Sequence variation in a minibinder for 8-oxo-dGTP diphosphatase

The target is 8-oxo-dGTP diphosphatase from Micrococcaceae, with the sequence: MTELTSTSTPAAEAGARPRGPRPVMGAAVLDRLDRPTRLLVGRRSSPEGLAGLWEFPGGKVEPGEDPRSALRREVREELGVDVRLDREVTAAHPEGWLLGNGARMRVFTAVIERGEARPLQDHDLLEWRALDRDRLQELEWIPADRPIVDALVEMLRD

The starting minibinder has the sequence: MKKKLKELTREEQIEVLIEHIIRAVKENPRASADPEALKYFVAAAIVALKVAIDEGETVEDFLNR

In silico complex, binder last:
């Protein structure tokens, strides 16, 4: 997700080629908002270049779409759950965390309000992992997500 | 140029990657001043190029994101 999904973006350019990447939204899905202990992480199954890497679920904001609505839509599509968004994991840049392809991703903490998370799209594995910096960083993250993981853990310690 | 990234030699792909990184550094001076942030970005850019090659992107599309 942090590297922009390959399955949705290139086809949108069939006509004119607009400049600049679309904004990206990501969710740090927690077991609870008050004193959370676990983070839901997803391992990508596609595209081939991202397969086996772990990420925050999410995706691109569509033209005319509200960013928070886009994030809820993407989480529903990928995990099959409805979430409530809470705090932003803030980057130094106001538009969000820089991704490898030059896009920017804003990340919000979230909690599941309805449903049970399942890997419905672009993921082959979901796991609840302890909110421990060293243990989280043992996963093979999409590299752009690693500084976001650190910021999340630090934000939740405060 | 409409050439696909996969049609380039390995050396030419590296040149595209370097250009991509240079553009990003120029556009993001605060993030680029932090060595850890820059390290993660370079690693992420390498992955982004691999994905772009696999998806049949053109050089122009990749550099003009």
């Amino acid at each position: 997700m942090t590297e922009l999904t390959s399955t949705s973006t290139p086809a949108a350019e069939a006509g004119a080629r607009p400049r600049g990447p679309r904004p990206v939204m990501g969710a740090a899905v927690l077991d609870r908002l008050d004193r959370p202990t676990r983070l839901l992480v997803g391992r990508r199954s596609s595209p081939e270049g991202l397969a086996g890497l772990w990420e925050f679920p999410g995706g691109k904001v569509e033209p005319g779409e509200d960013p928070r609505s886009a994030l809820r839509r993407e989480v529903r599509e990928e995990l099959g759950v409805d979430v409530r968004l809470d705090r932003e994991v803030t980057a130094a840049h106001p538009e969000g965390w820089l991704l490898g392809n030059g896009a920017r991703m804003r990340v919000f903490t979230a909690v599941i309000e309805r449903g049970e998370a399942r890997p419905l799209q672009d993921h082959d594995l979901l796991e609840w992992r302890a909110l421990d910096r060293d243990r989280l960083q043992e996963l093979e993250w999409i590299p752009a997500d690693r500084p976001i993981v650190d910021a999340l853990v630090e934000m939740l310690r405060d | 140029m409409k050439k696909k990234l996969k049609e380039l030699t390995r050396e030419e792909q590296i040149e595209v990657l370097i250009e991509h990184i240079i553009r990003a550094v120029k556009e993001n001076p605060r993030a680029s001043a932090d060595p850890e942030a820059l390290k993660y970005f370079v690693a992420a850019a390498i992955v982004a190029l691999k994905v772009a090659i696999d998806e049949g992107e053109t050089v122009e599309d990749f550099l003009n994101r």

All structures and changes in binding described here come from calculation, not experiment.

The first variant mutates histidine 20 to glutamine in helix 1 of the binder, where His20 hydrogen-bonds to the backbone of target Gly100 and rests against Asn101. The result is a large predicted loss, so the starting sequence remains the working design. No reliable binding mode emerges. Glutamine can also form hydrogen bonds, which suggests that the shape of the imidazole ring matters.

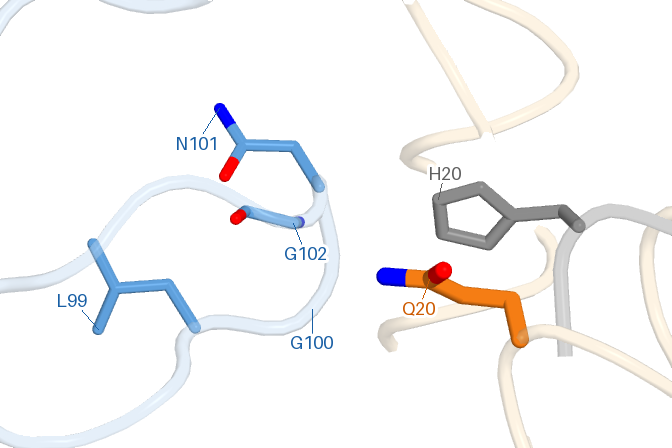
Histidine 20 to glutamine, with the old side chain in gray, the new one in orange and target residues Leu99 to Gly102 in blue. Here and below, any dashes link polar atoms that lie close in one sampled model; a bond that most other predictions lack is treated as absent in the text.

Alanine 45 to valine enlarges a helix 3 residue that only grazes target Gly100. This variant ranks lower and is set aside. Its placement is uncertain, but the branched valine may crowd the site, and it generally suits a helix less well than alanine.

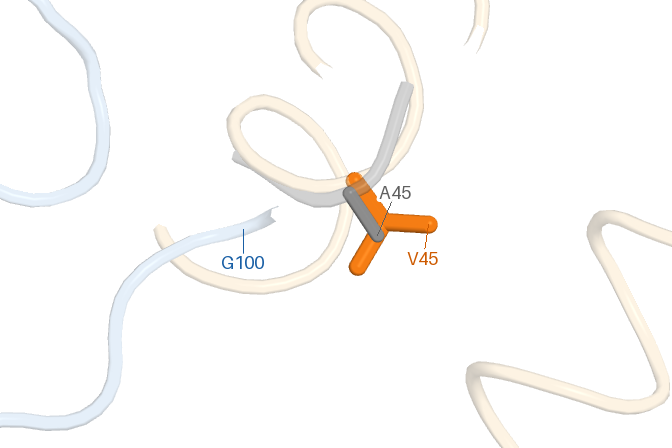
Alanine 45 to valine, beside target Gly100.

Histidine 20 to tyrosine puts a different ring at the contact with target Gly100 and Asn101. The calculation strongly disfavors it and finds no convincing complex. Since neither an amide nor a larger aromatic substitutes, histidine probably offers both the size and the hydrogen-bond geometry this loop needs.

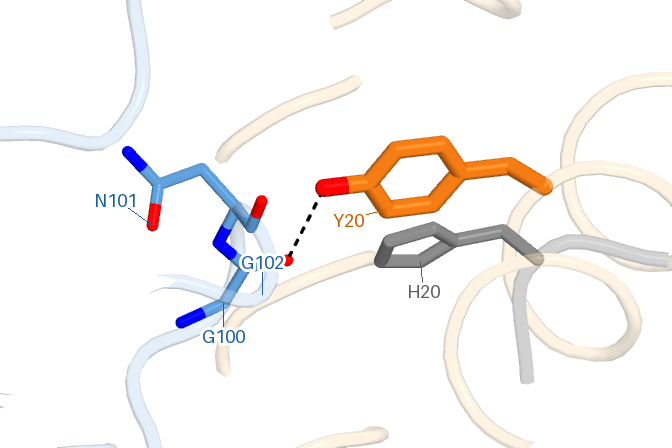
Histidine 20 to tyrosine, with target Gly100, Asn101 and Gly102.

At the end of helix 3, glutamate 55 to proline replaces a residue that lies against target Ser6 and hydrogen-bonds to its side chain and backbone. The variant scores far below the working design and cannot be placed reliably. Proline's side chain cannot make those bonds and may also distort the helix.

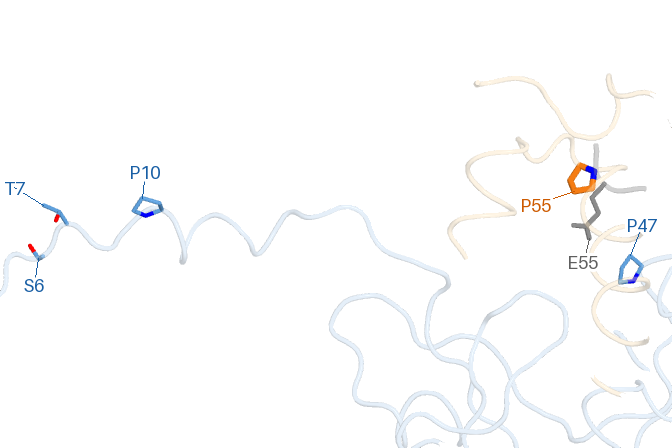
Glutamate 55 to proline, with target Ser6, Thr7, Pro10 and Pro47.

Asparagine 64 to threonine alters a helix 4 position with no persistent target contact. Predicted binding is essentially unchanged, and Asn64 stays. The binder shifts, but threonine likewise finds no lasting partner.

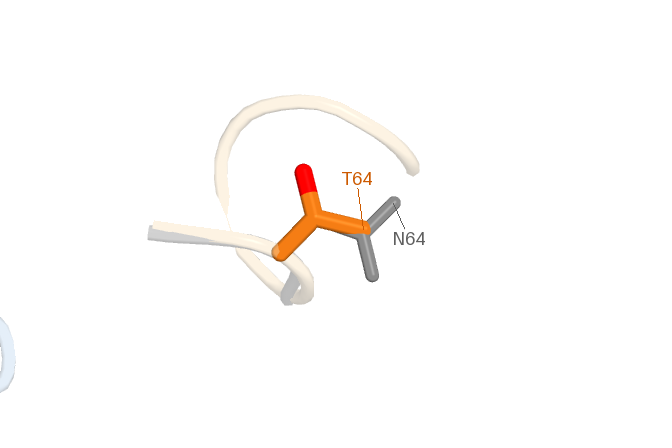
Asparagine 64 to threonine, with no target residue near enough to draw.

In the middle of helix 3, alanine 44 to proline affects a residue seated against target Pro143 and Ala144. It is predicted to impair binding severely. No dependable complex is obtained; lacking a backbone amide hydrogen, proline probably disrupts the helix that supplies most of the interface.

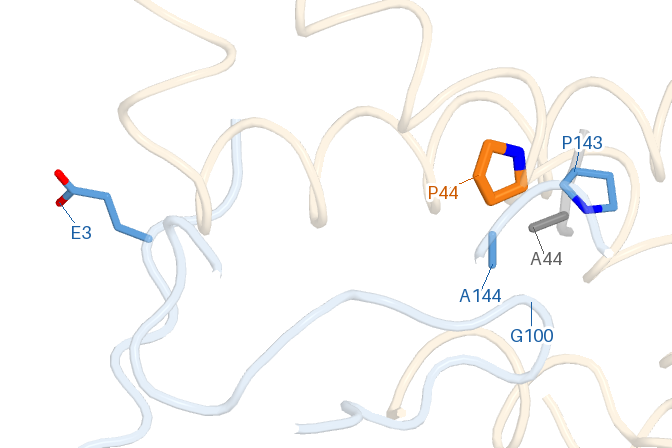
Alanine 44 to proline, near target Pro143 and Ala144.

Lysine 2 to glutamate reverses a charge in the binder's N-terminal loop, at a residue without a steady target partner. The variant ranks about level and is not retained. Although the binder moves, Glu2 is also unengaged, so charge here seems to matter little.

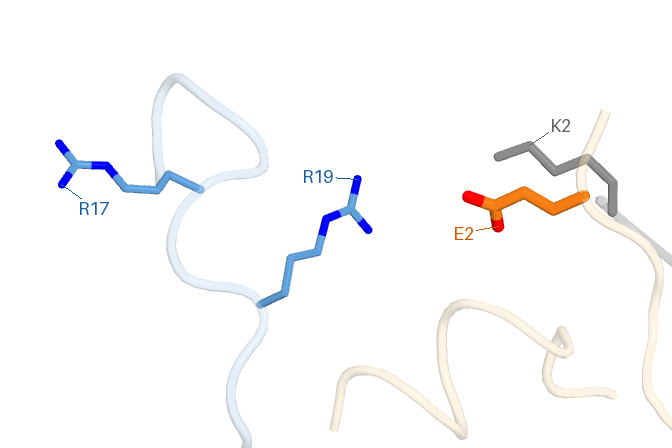
Lysine 2 to glutamate, with target Arg17 and Arg19.

A double variant combines proline 35 to glutamate with alanine 44 to asparagine, both in helix 3. Pro35 has no stable target contact, whereas Ala44 meets target Pro143 and Ala144. The pair ranks far lower and has no well-defined binding mode. Asparagine might be too bulky, but this variant cannot separate the two effects.

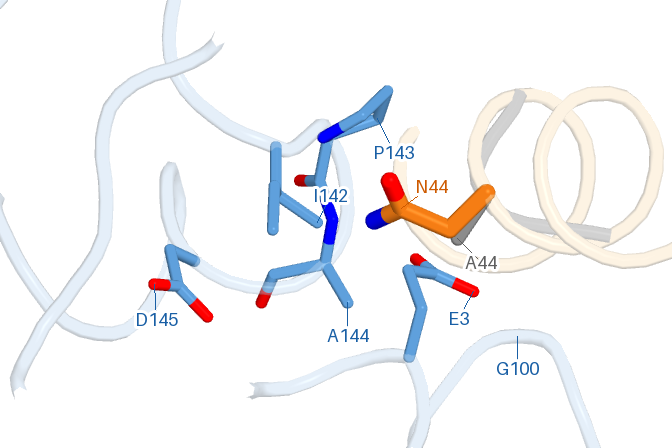
Alanine 44 to asparagine, superposed on the working design's pose, with target residues Ile142 to Asp145.

Proline 35 to glutamate is next made alone, changing only the residue without a target partner. It too gives a large predicted loss and an unresolved complex. Contacts do not explain this, though proline may help define the start of helix 3. This mutation could account for the preceding loss, leaving the effect of Asn44 unknown.

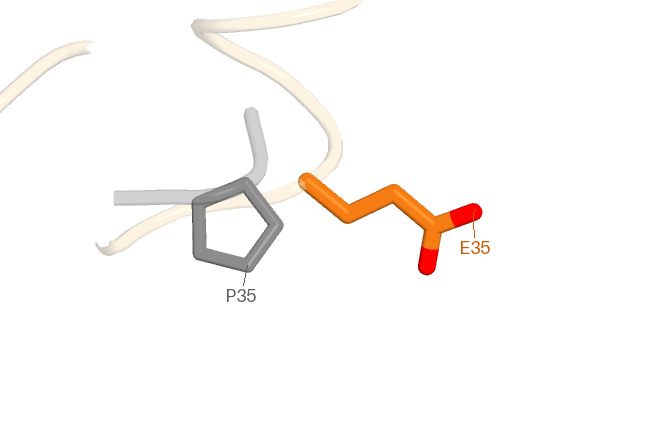
Proline 35 to glutamate, with no target residue within drawing range.

Alanine 44 to serine adds a hydroxyl where the binder meets target Pro143 and Ala144. The calculation shows no clear preference, and alanine is kept. In a shifted pose, Ser44 preserves both contacts and hydrogen-bonds to the backbone of target Ala144. A small residue apparently fits, with the cost of desolvating the hydroxyl perhaps offsetting the new bond.

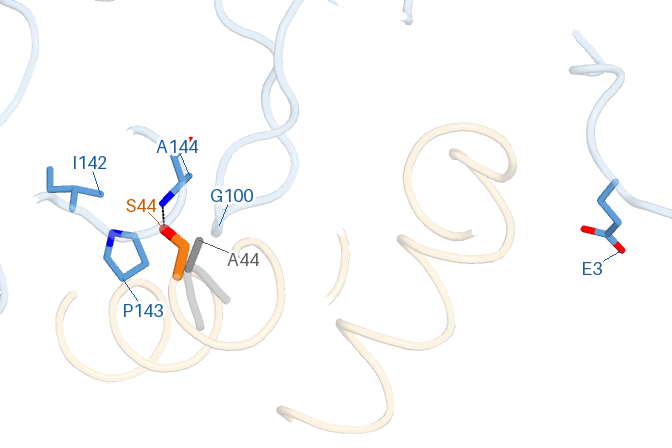
Alanine 44 to serine, near target Ile142, Pro143 and Ala144.

Phenylalanine 41 to asparagine replaces a helix 3 ring that covers target Leu98, Leu99 and Gly100. The mutation is strongly disfavored by the calculation, and the binder's position becomes uncertain. A short polar amide is presumably a poor match for this largely nonpolar patch.

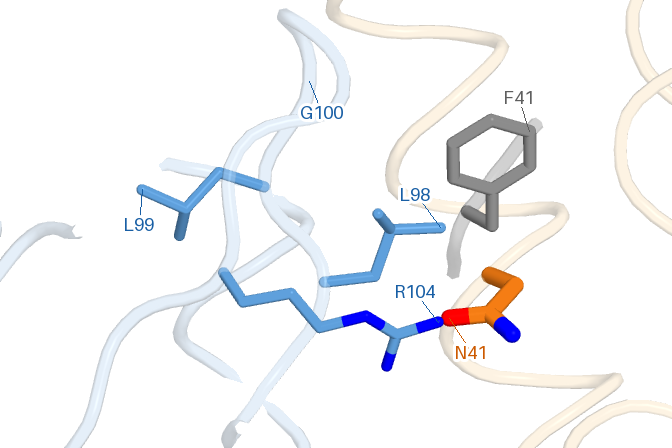
Phenylalanine 41 to asparagine, with target Leu98, Leu99, Gly100 and Arg104.

Lysine 2 to histidine is paired with alanine 48 to glycine. Lys2 has no regular partner, while Ala48 in helix 3 sits against target Gly100 and Asn101. The variant scores far below the working design, without a credible pose. Glycine removes a packing methyl group and tends to loosen helices, making it the likelier cause, although neither mutation is tested alone.

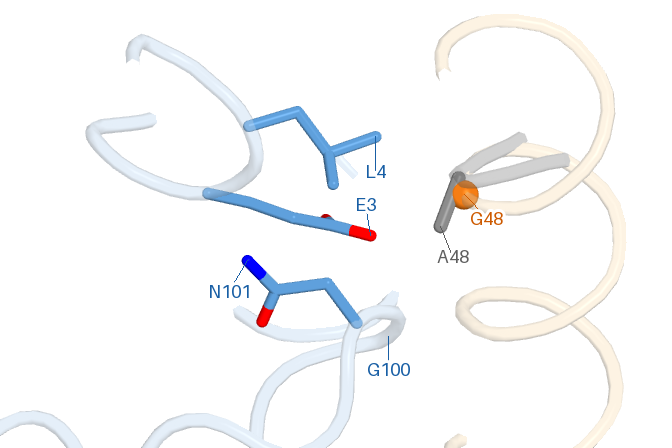
Alanine 48 to glycine, with target Glu3, Leu4, Gly100 and Asn101.

Aspartate 54 to threonine removes a negative charge in helix 3 close to the similarly charged target Glu48. Predicted binding stays about the same, and the mutation is not adopted. Thr54 only brushes Glu48, suggesting that relief of repulsion alone achieves little.

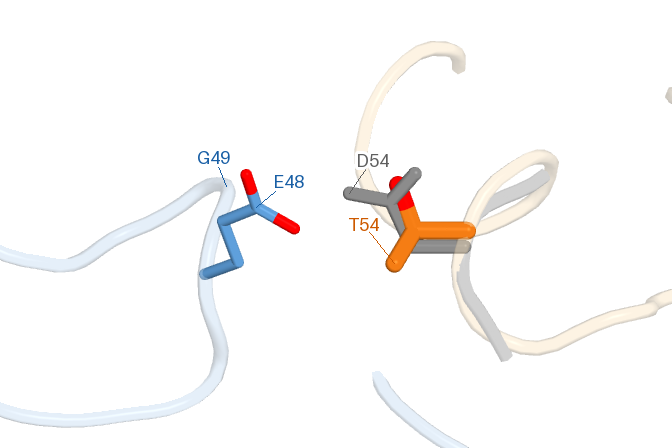
Aspartate 54 to threonine, beside target Glu48 and Gly49.

Asparagine 28 to serine accompanies alanine 43 to serine. The loop residue Asn28 hydrogen-bonds to target Arg104, and Ala43 in helix 3 contacts target Pro143. Together they are predicted to impair binding greatly, and no trustworthy pose results. Ser28 may fall short of the arginine, or Ser43 may be too polar for the proline ring; their contributions cannot be separated.

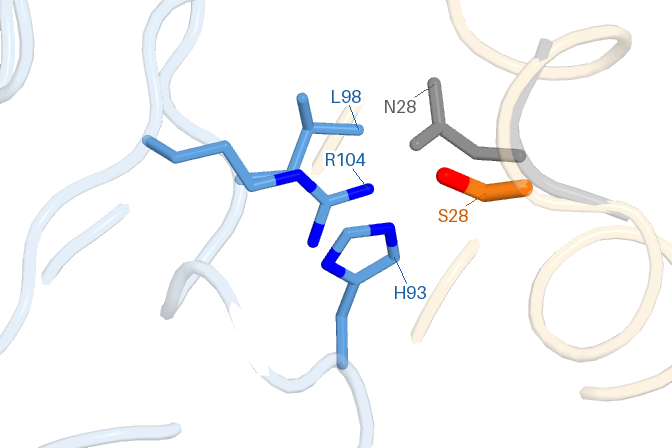
Asparagine 28 to serine, superposed on the working design's pose, with target His93, Leu98 and Arg104.

Aspartate 54 to glutamate lengthens the acidic side chain near target Glu48. This variant ranks higher and becomes the working design. The binder repositions, with Glu54 lying against Glu48 and hydrogen-bonding to the backbone of target Gly49. Because the charge is unchanged, the added reach is the likely benefit.

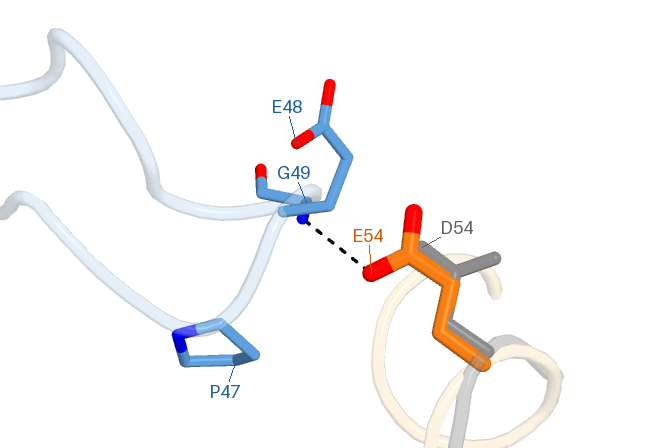
Aspartate 54 to glutamate, with target Pro47, Glu48 and Gly49.

On this background, alanine 24 to glutamine is combined with arginine 65 to asparagine. Ala24 in helix 1 has no consistent contact, while the terminal Arg65 touches target Asn101 and lies near the like charge of target Lys60. The pair gives a predicted gain, and both mutations are carried forward. Gln24 lightly contacts target Leu98 and Gly102, and Asn65 settles against target Pro21. Elsewhere, binder Asn28 gains a contact with target Leu98, and binder Phe41 loses one with Leu99. Reduced repulsion and new packing may both contribute, but neither mutation can be credited alone.

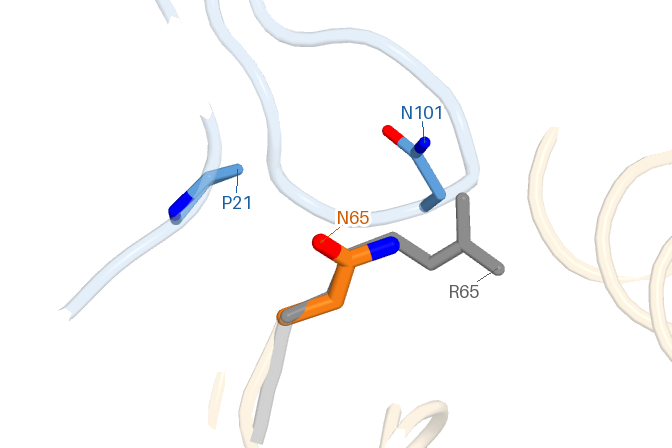
Arginine 65 to asparagine, with target Pro21 and Asn101.

Glutamate 54 to methionine replaces a residue that now lies against target Pro47 and Glu48 and hydrogen-bonds to the backbone of Glu48 and Gly49. The variant scores below the working design, so Glu54 stays. Met54 contacts Glu48 and Gly49 without those bonds, and binder Val51 loses touch with target Pro47. Length thus seems useful here when it delivers a hydrogen-bond acceptor.

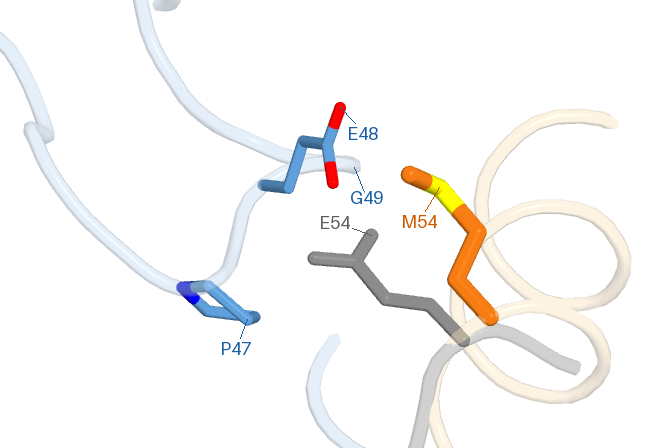
Glutamate 54 to methionine, with target Pro47, Glu48 and Gly49.

Arginine 30 to glutamate reverses the charge of a helix 2 residue that hydrogen-bonds to the backbone of target Ala92. It is strongly favored by the calculation and joins the working design. Glu30 forms a salt bridge with target Arg104, and this complementary charge probably outweighs the lost backbone bond.

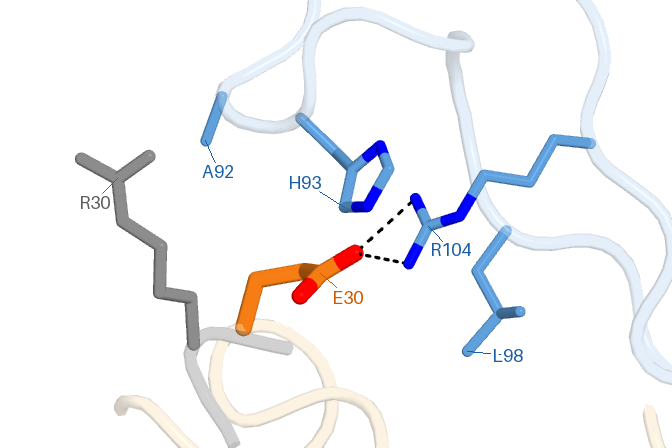
Arginine 30 to glutamate, with target Ala92, His93, Leu98 and Arg104.

The best design overall carries Gln24, Glu30, Glu54 and Asn65, ranks far higher than the start and has a confidently predicted interface. Its sequence is: MKKKLKELTREEQIEVLIEHIIRQVKENPEASADPEALKYFVAAAIVALKVAIEEGETVEDFLNN

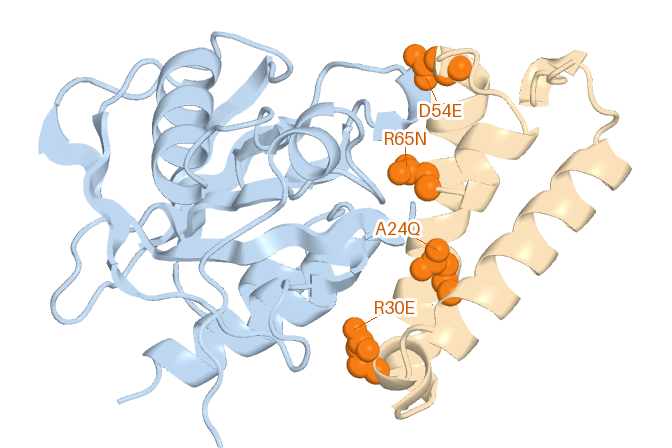
The final complex, with the target in pale blue, the binder in pale orange and side chains that differ from the start as orange spheres.

For this target, the predictions favor a largely nonpolar face on binder helix 3. Phe41 supplies a large hydrophobic ring against target Leu98 and Gly100, Ala43, Ala44 and Val47 gather around target Pro143, and Ala48 meets target Gly100 and Asn101. Small side chains appear to suit the alanine sites, with serine tolerated at position 44. Tyr40 against target Arg146 and Pro147, and Val51 against target Pro47, Gly49 and Leu50, extend this face, although they, like Val47, are never varied.

Around this core, the calculation prefers specific polar partners: histidine at binder position 20 for the target's Gly100 backbone, glutamate at 30 for its Arg104, and glutamate at 54 for its Glu48 and Gly49 backbone. Binder Gln24, Asn28 and Asn65 are supported only by paired mutations. The predictions argue against proline at 44 or 55, valine at 45, a small polar residue at 41 and glutamate in place of Pro35, a residue that appears to matter even without a steady target contact.